Q: The target is a SnoaL-like domain-containing protein from Actinomycetes: MALRAYMAGMDSRYPERTLDLLEPDFRFLIALPGREVTGKSREDFAAYIAGRNPVDRAHEILRHSRDGDVETVYGVVTEGGRYTGSFLSAAVISPGGLLARYQSFFTTSFELVDWARPDDRSRV

The starting binder is a nanobody: QLQLVESGGGLVQAGGSMRLSCAASGSISEYFMGWHRQAPGKQRELVAAIYKDIAVYDDSVKGRFTISRDNTKNTVYLQMNSLKVEDTAVYYCARIRNSKGDKSYWGQGTQVTVSS

Where do they meet?

A: Every structure and binding outcome here is computed, not measured. Numbering runs sequentially along each chain, without an antibody scheme.

The site spans target residues D11 to D20 and R42 to D56, both mixing helix and loop. In the binder's CDR1, Y31 rests on target Y14, and F32 on target E16, A46, I49 and A50. CDR2 residues Y51, K52, I54 and V56 lie against the helices, while CDR3 reaches the loops around target R13 and V55. Each candidate is compared with the parent, the best design so far.

Q: What does I54R in CDR2 do?

A: It is predicted to be very damaging. I54 sits against target L19, R42 and E43, and with arginine the binder cannot be placed reliably. A long, positive side chain may fit poorly beside target R42.

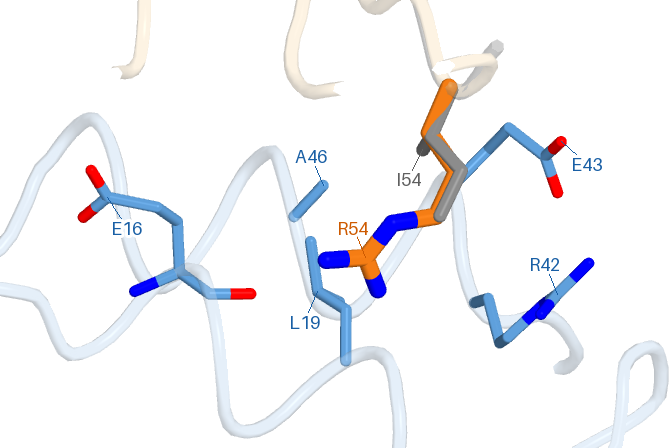
I54R is overlaid on the parent's pose, with the old side chain gray, the new one orange, and target residues including L19, R42 and E43 blue. Each close-up shows one of several predicted models, with close polar atoms joined by dashes; the text follows the consensus of the predictions, so the two can differ.

Q: And F32R in CDR1?

A: Predicted binding is much weaker. F32 covers a largely nonpolar patch at target A46, I49 and A50, and the mutant has no dependable pose. Burying a charge there probably costs more than nearby target E16 can repay.

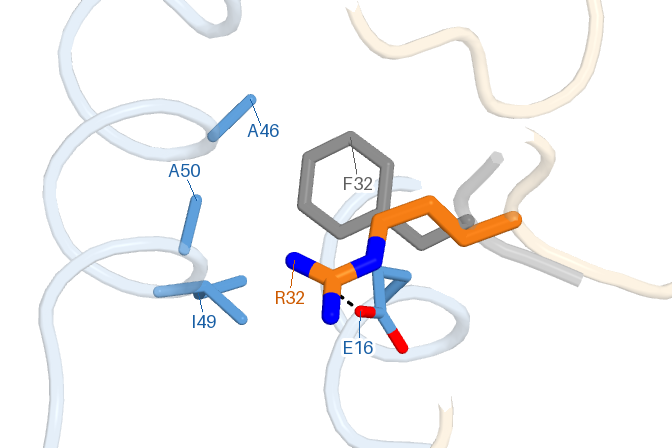
F32R is shown with target E16, A46, I49 and A50.

Q: What about Y31F with I54V?

A: This candidate is less likely to bind, by the model. It removes a hydroxyl from the ring touching target Y14 and shortens the side chain against target L19. Its placement is uncertain, so new contacts cannot be read, and neither mutation can be blamed alone.

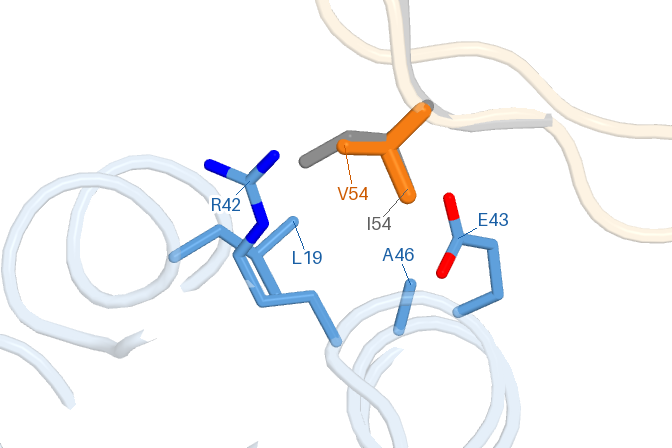
I54V is shown with target L19, R42, E43 and A46.

Q: How does I54W fare?

A: Binding is predicted to be far weaker. Isoleucine's fit against target L19, R42 and E43 gives way to no trustworthy arrangement. Tryptophan is also hydrophobic, which suggests that size or shape matters here.

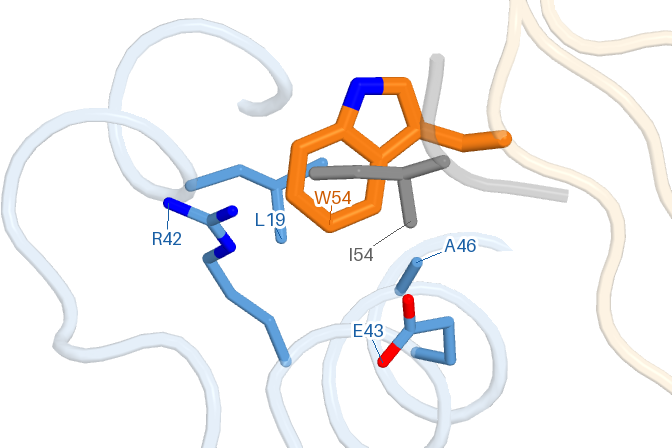
I54W appears beside target L19, R42, E43 and A46.

Q: And F32L together with I54V?

A: The pair is predicted to be damaging. L32 keeps its packing and backbone hydrogen bond with target E16 but loses target A46, I49 and A50. V54 still touches target R42 and E43 but no longer reaches L19. Both smaller side chains seem to leave nonpolar surface uncovered.

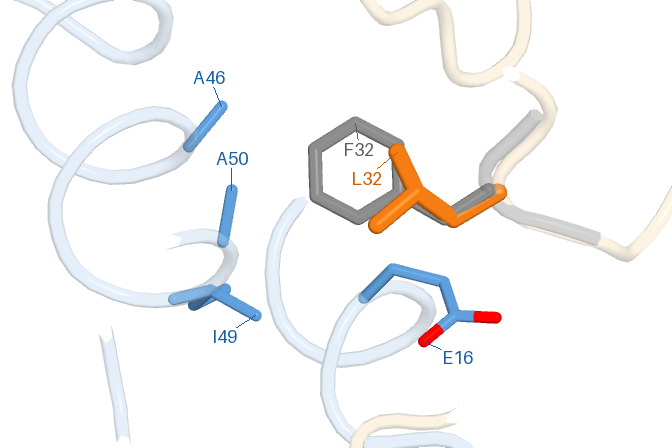
F32L is shown with target E16, A46, I49 and A50.

Q: What happens with F32M plus K100R in CDR3?

A: Together they are predicted to be advantageous, and this candidate becomes the parent. M32 touches target E16 and A50, a smaller footprint than phenylalanine's. R100 keeps lysine's contact with target V55 and adds D56, whose negative charge may suit arginine's broad, positive tip. The gain cannot be assigned to either mutation alone.

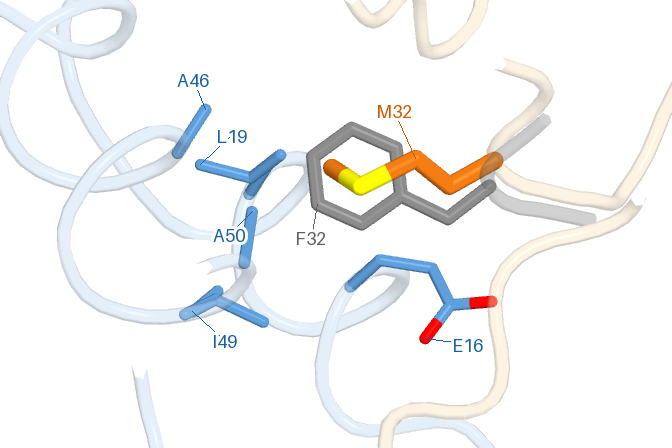
F32M appears among target E16, L19, A46, I49 and A50.

Q: What about I54Y with R97Y?

A: The model makes this one far less likely to bind. Y54 retains isoleucine's partners and adds a hydrogen bond to target R42. In CDR3, R97 only grazes target P54, whereas Y97 lies against target P15 and R52. Among other shifts, binder Y51 loses its packing and hydrogen bond with target D20, so the new rings may gain contacts by disturbing existing ones.

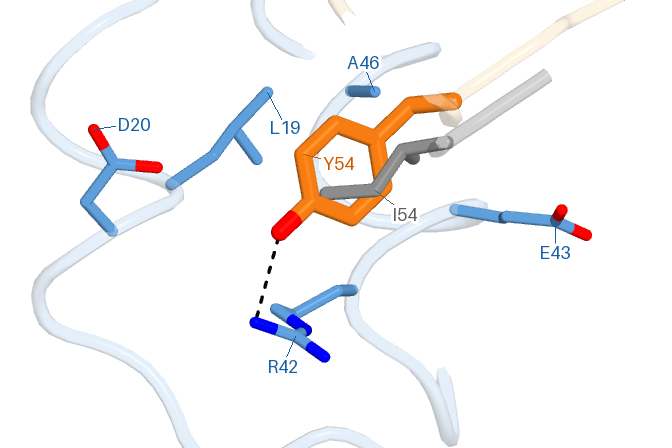
I54Y is shown with target L19, D20, R42 and E43.

Q: And M32Y?

A: It is predicted to be severely damaging. Methionine rests on target E16 and A50, while tyrosine yields no reliable complex. Since phenylalanine fits here in the starting design, the added hydroxyl may be the difficulty on this nonpolar patch.

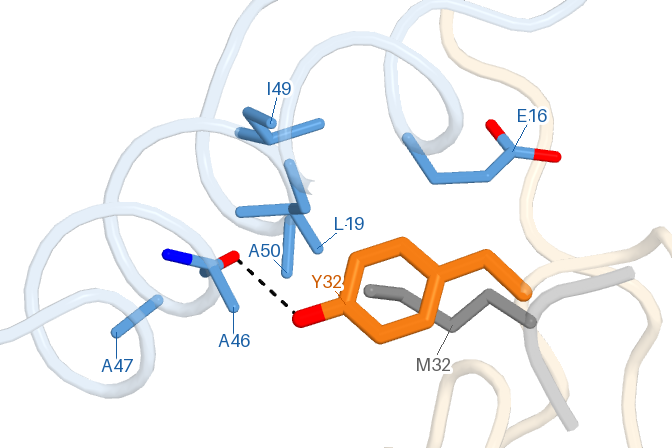
M32Y appears with target residues including E16, A46, I49 and A50.

Q: How do A55Y in CDR2 and R95V in CDR3 do together?

A: Predicted binding is much weaker. Binder position 55 just brushes target E43 before and after, and V95 loses arginine's faint contact with target Y14. Elsewhere, binder E30 and Y51 lose contacts with target R17, while binder N98 gains hydrogen bonds to the target backbone. The effect may be indirect, through loop shape.

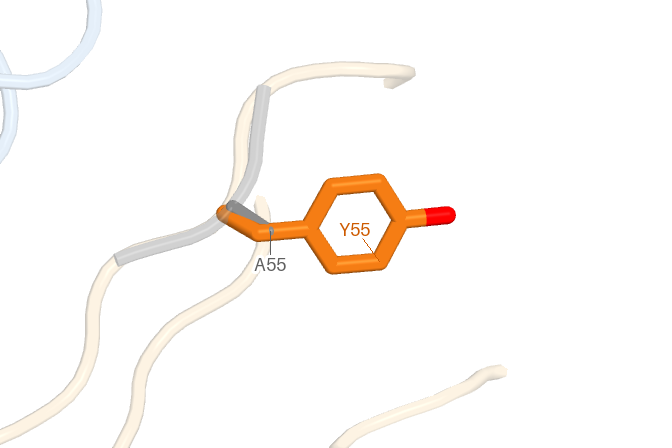
A55Y is shown with no target residue close enough to draw.

Q: What does N98T in CDR3 do?

A: Predicted binding is stronger, and the mutation is carried forward. Like asparagine, threonine touches target P15 and I49 and hydrogen-bonds to target E16. It also packs against E16, and binder S99 gains contact with target P15. Its branched shape plausibly fills the space better while preserving the polar link.

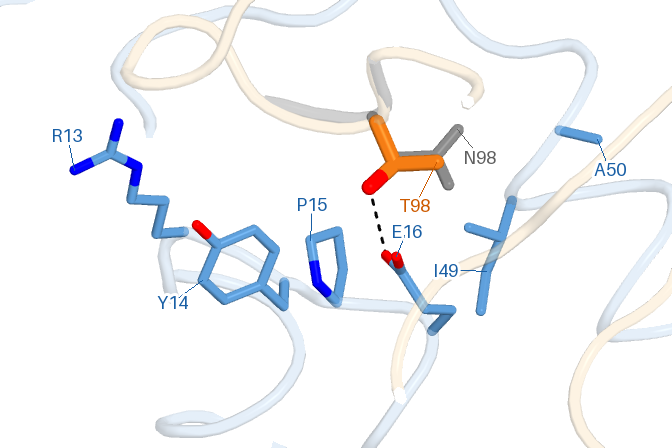
N98T is shown with target residues including P15, E16 and I49.

Q: And T98S at the same position?

A: That is predicted to be highly damaging. Serine keeps target P15 but gives up E16 and I49, instead touching target Y14 and bonding to the backbone of target R13. Binder S99 loses its hold on R13. Serine lacks only threonine's methyl group, so that group probably both packs and orients the hydroxyl.

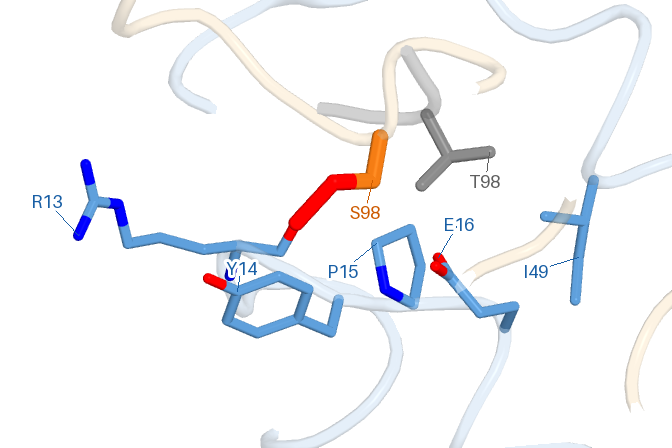
T98S appears beside target R13, Y14, P15, E16 and I49.

Q: What about G101K, further along CDR3?

A: This candidate is more likely to bind, by the model, and becomes the parent. K101 keeps glycine's backbone hydrogen bond to target R13, packs against that residue, and bonds to the backbone of target D11. Binder R97 and R100 settle against target P54, and R100 gains a backbone-to-backbone bond with target V55. Lysine's reach may help anchor the whole loop.

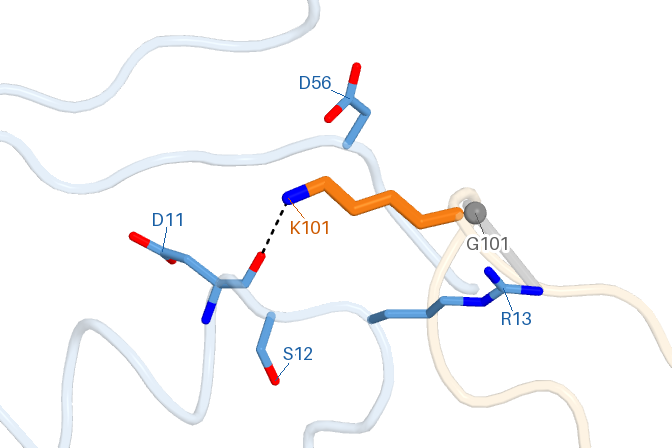
G101K is shown with target D11, S12, R13 and D56.

Q: How does Y31I fare?

A: It is predicted to be tolerated, with little change, so the parent stays. Isoleucine touches target Y14 as tyrosine does, suggesting that a ring is dispensable. Other shifts may cancel out: binder R95 gains a salt bridge to target E16, for example, while R100 loses its backbone bond with target V55.

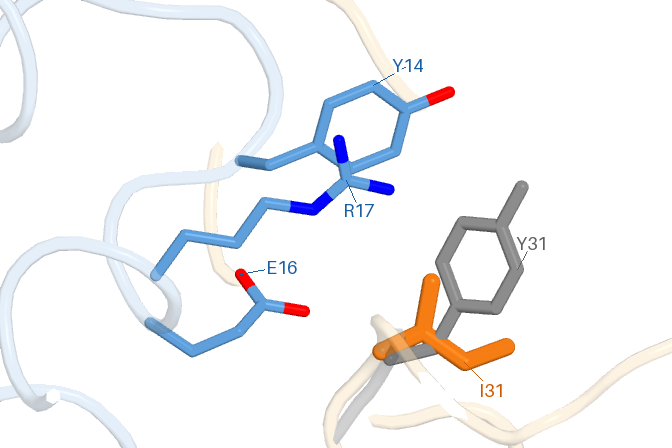
Y31I appears with target Y14, E16 and R17.

Q: And D102S in CDR3?

A: Predicted binding is about the same, and the parent keeps D102. Aspartate lies against target R13 and Y14, while serine touches only Y14. The negative charge apparently adds little in this parent.

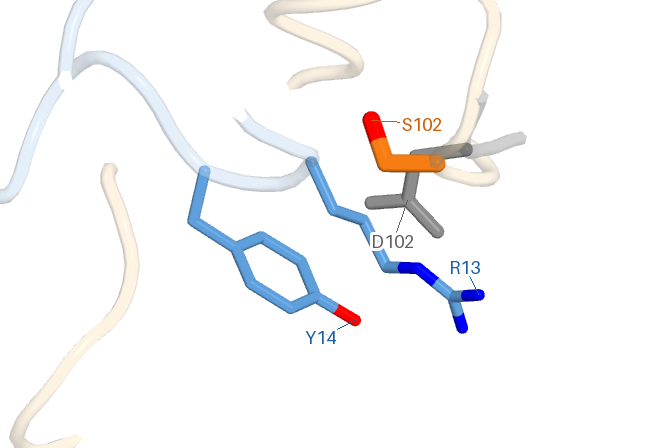
D102S is shown with target R13 and Y14.

Q: What happens with K52I and R100P?

A: The combination is predicted to be very damaging. K52 forms a salt bridge with target D20, which isoleucine scarcely reaches. P100 still lies along target P54, V55 and D56 but loses arginine's hydrogen bonds to that loop's backbone. Proline has no hydrogen-bond donor and isoleucine no charge, so either could contribute.

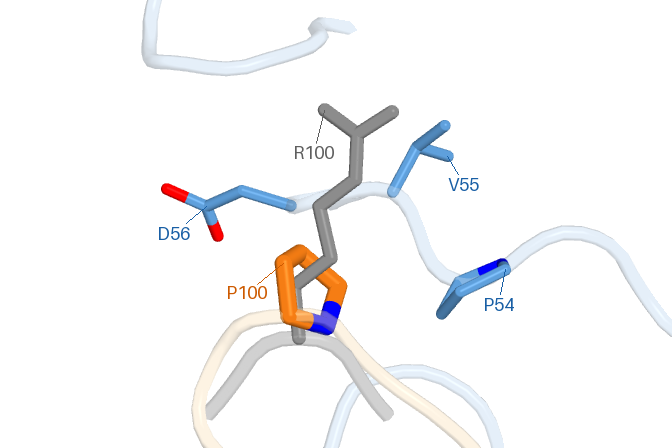
R100P appears beside target P54, V55 and D56.

Q: What about M32K?

A: It is much less likely to bind, by the model. In this parent, M32 touches target E16 and A50 and bonds to E16 through its backbone. Lysine leaves the pose unresolved, as arginine does, again suggesting that this patch disfavors positive charge.

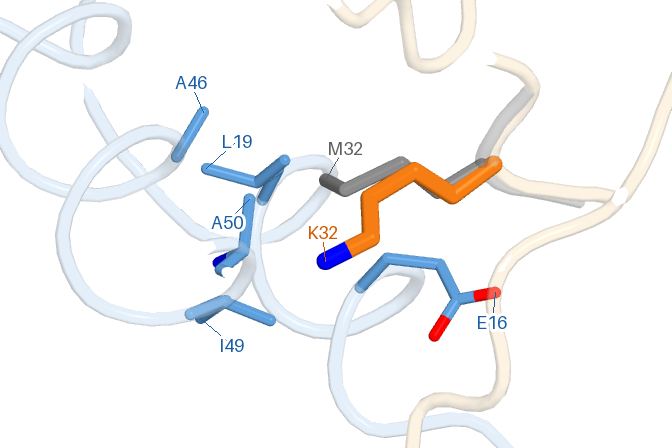
M32K is overlaid on the parent's pose with target E16, L19, A46, I49 and A50.

Q: And R95L with R100W?

A: Predicted binding is far weaker. L95 loses the glancing contact with target Y14. W100 keeps the packing on target P54, V55 and D56 but trades hydrogen bonds to the backbone for one to D56. Binder T98 and S99 also lose contacts. Both candidates replacing R95 fare badly, hinting at a structural role, though neither isolates it.

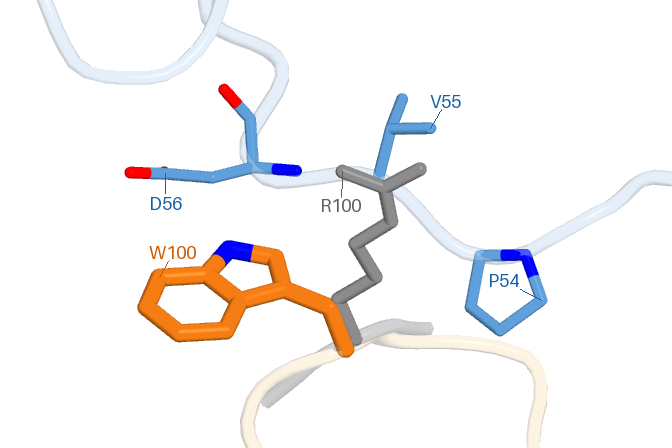
R100W is shown with target P54, V55 and D56.

Q: What does E30Y in CDR1 do?

A: It is predicted to be tolerated, without a clear gain, so the parent stands. Tyrosine keeps the backbone hydrogen bond to target R17, adds packing there, and removes a negative charge near target D20. Binder M32 shifts from target A50 to A46 and I49. The contacts do not explain why this brings no benefit.

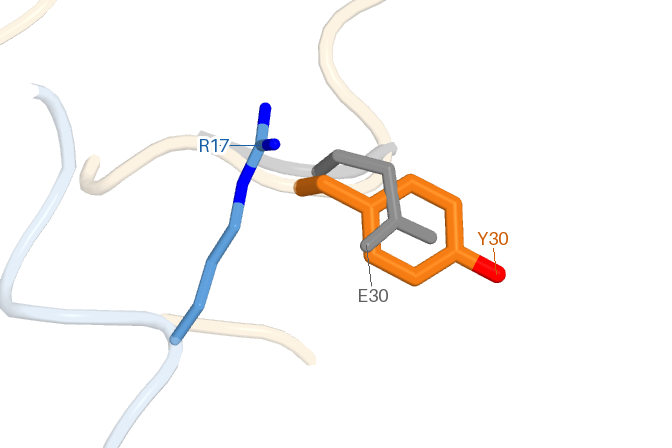
E30Y appears beside target R17.

Q: Which design comes out best overall?

A: The one carrying F32M, N98T, K100R and G101K, whose predicted binding is far stronger than the starting nanobody's: QLQLVESGGGLVQAGGSMRLSCAASGSISEYMMGWHRQAPGKQRELVAAIYKDIAVYDDSVKGRFTISRDNTKNTVYLQMNSLKVEDTAVYYCARIRTSRKDKSYWGQGTQVTVSS

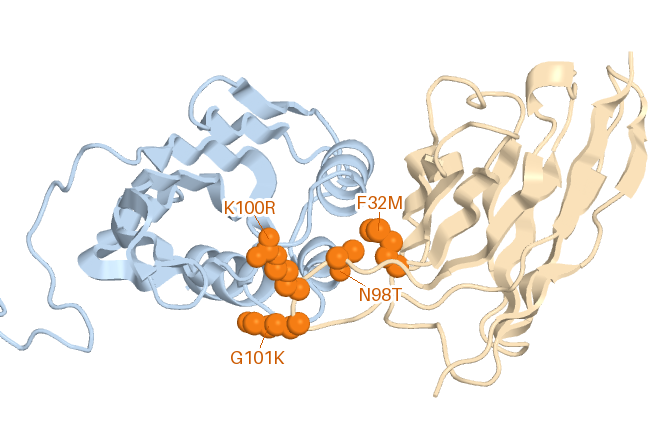
The final complex shows the target in pale blue, the binder in pale orange, and the side chains that differ from the start as orange spheres.

Q: So what does this target want from a binder?

A: Against the helices, the predictions favor nonpolar side chains of the right shape: methionine or phenylalanine at binder position 32, near target E16 and A50, and isoleucine at 54, against target L19, R42 and E43. The best design also keeps binder Y51 and K52 bonded to target D20, and binder V56 against target A46 and A47.

In CDR3, they favor side chains that both pack and hydrogen-bond: threonine at 98 for target P15, E16 and I49, and lysine at 101 for target D11 and R13. Arginine at 100 appears to suit target P54 to D56, although it is never changed alone. Binder positions 30, 31 and 102 each accept the single substitution tried.

The predictions argue against positive charge or tyrosine at binder position 32, arginine or large rings at 54, and serine at 98. Less certainly, because the evidence comes from paired mutations, they also discourage replacing K52 or R95, or losing the hydrogen bonds from R100 to the target backbone.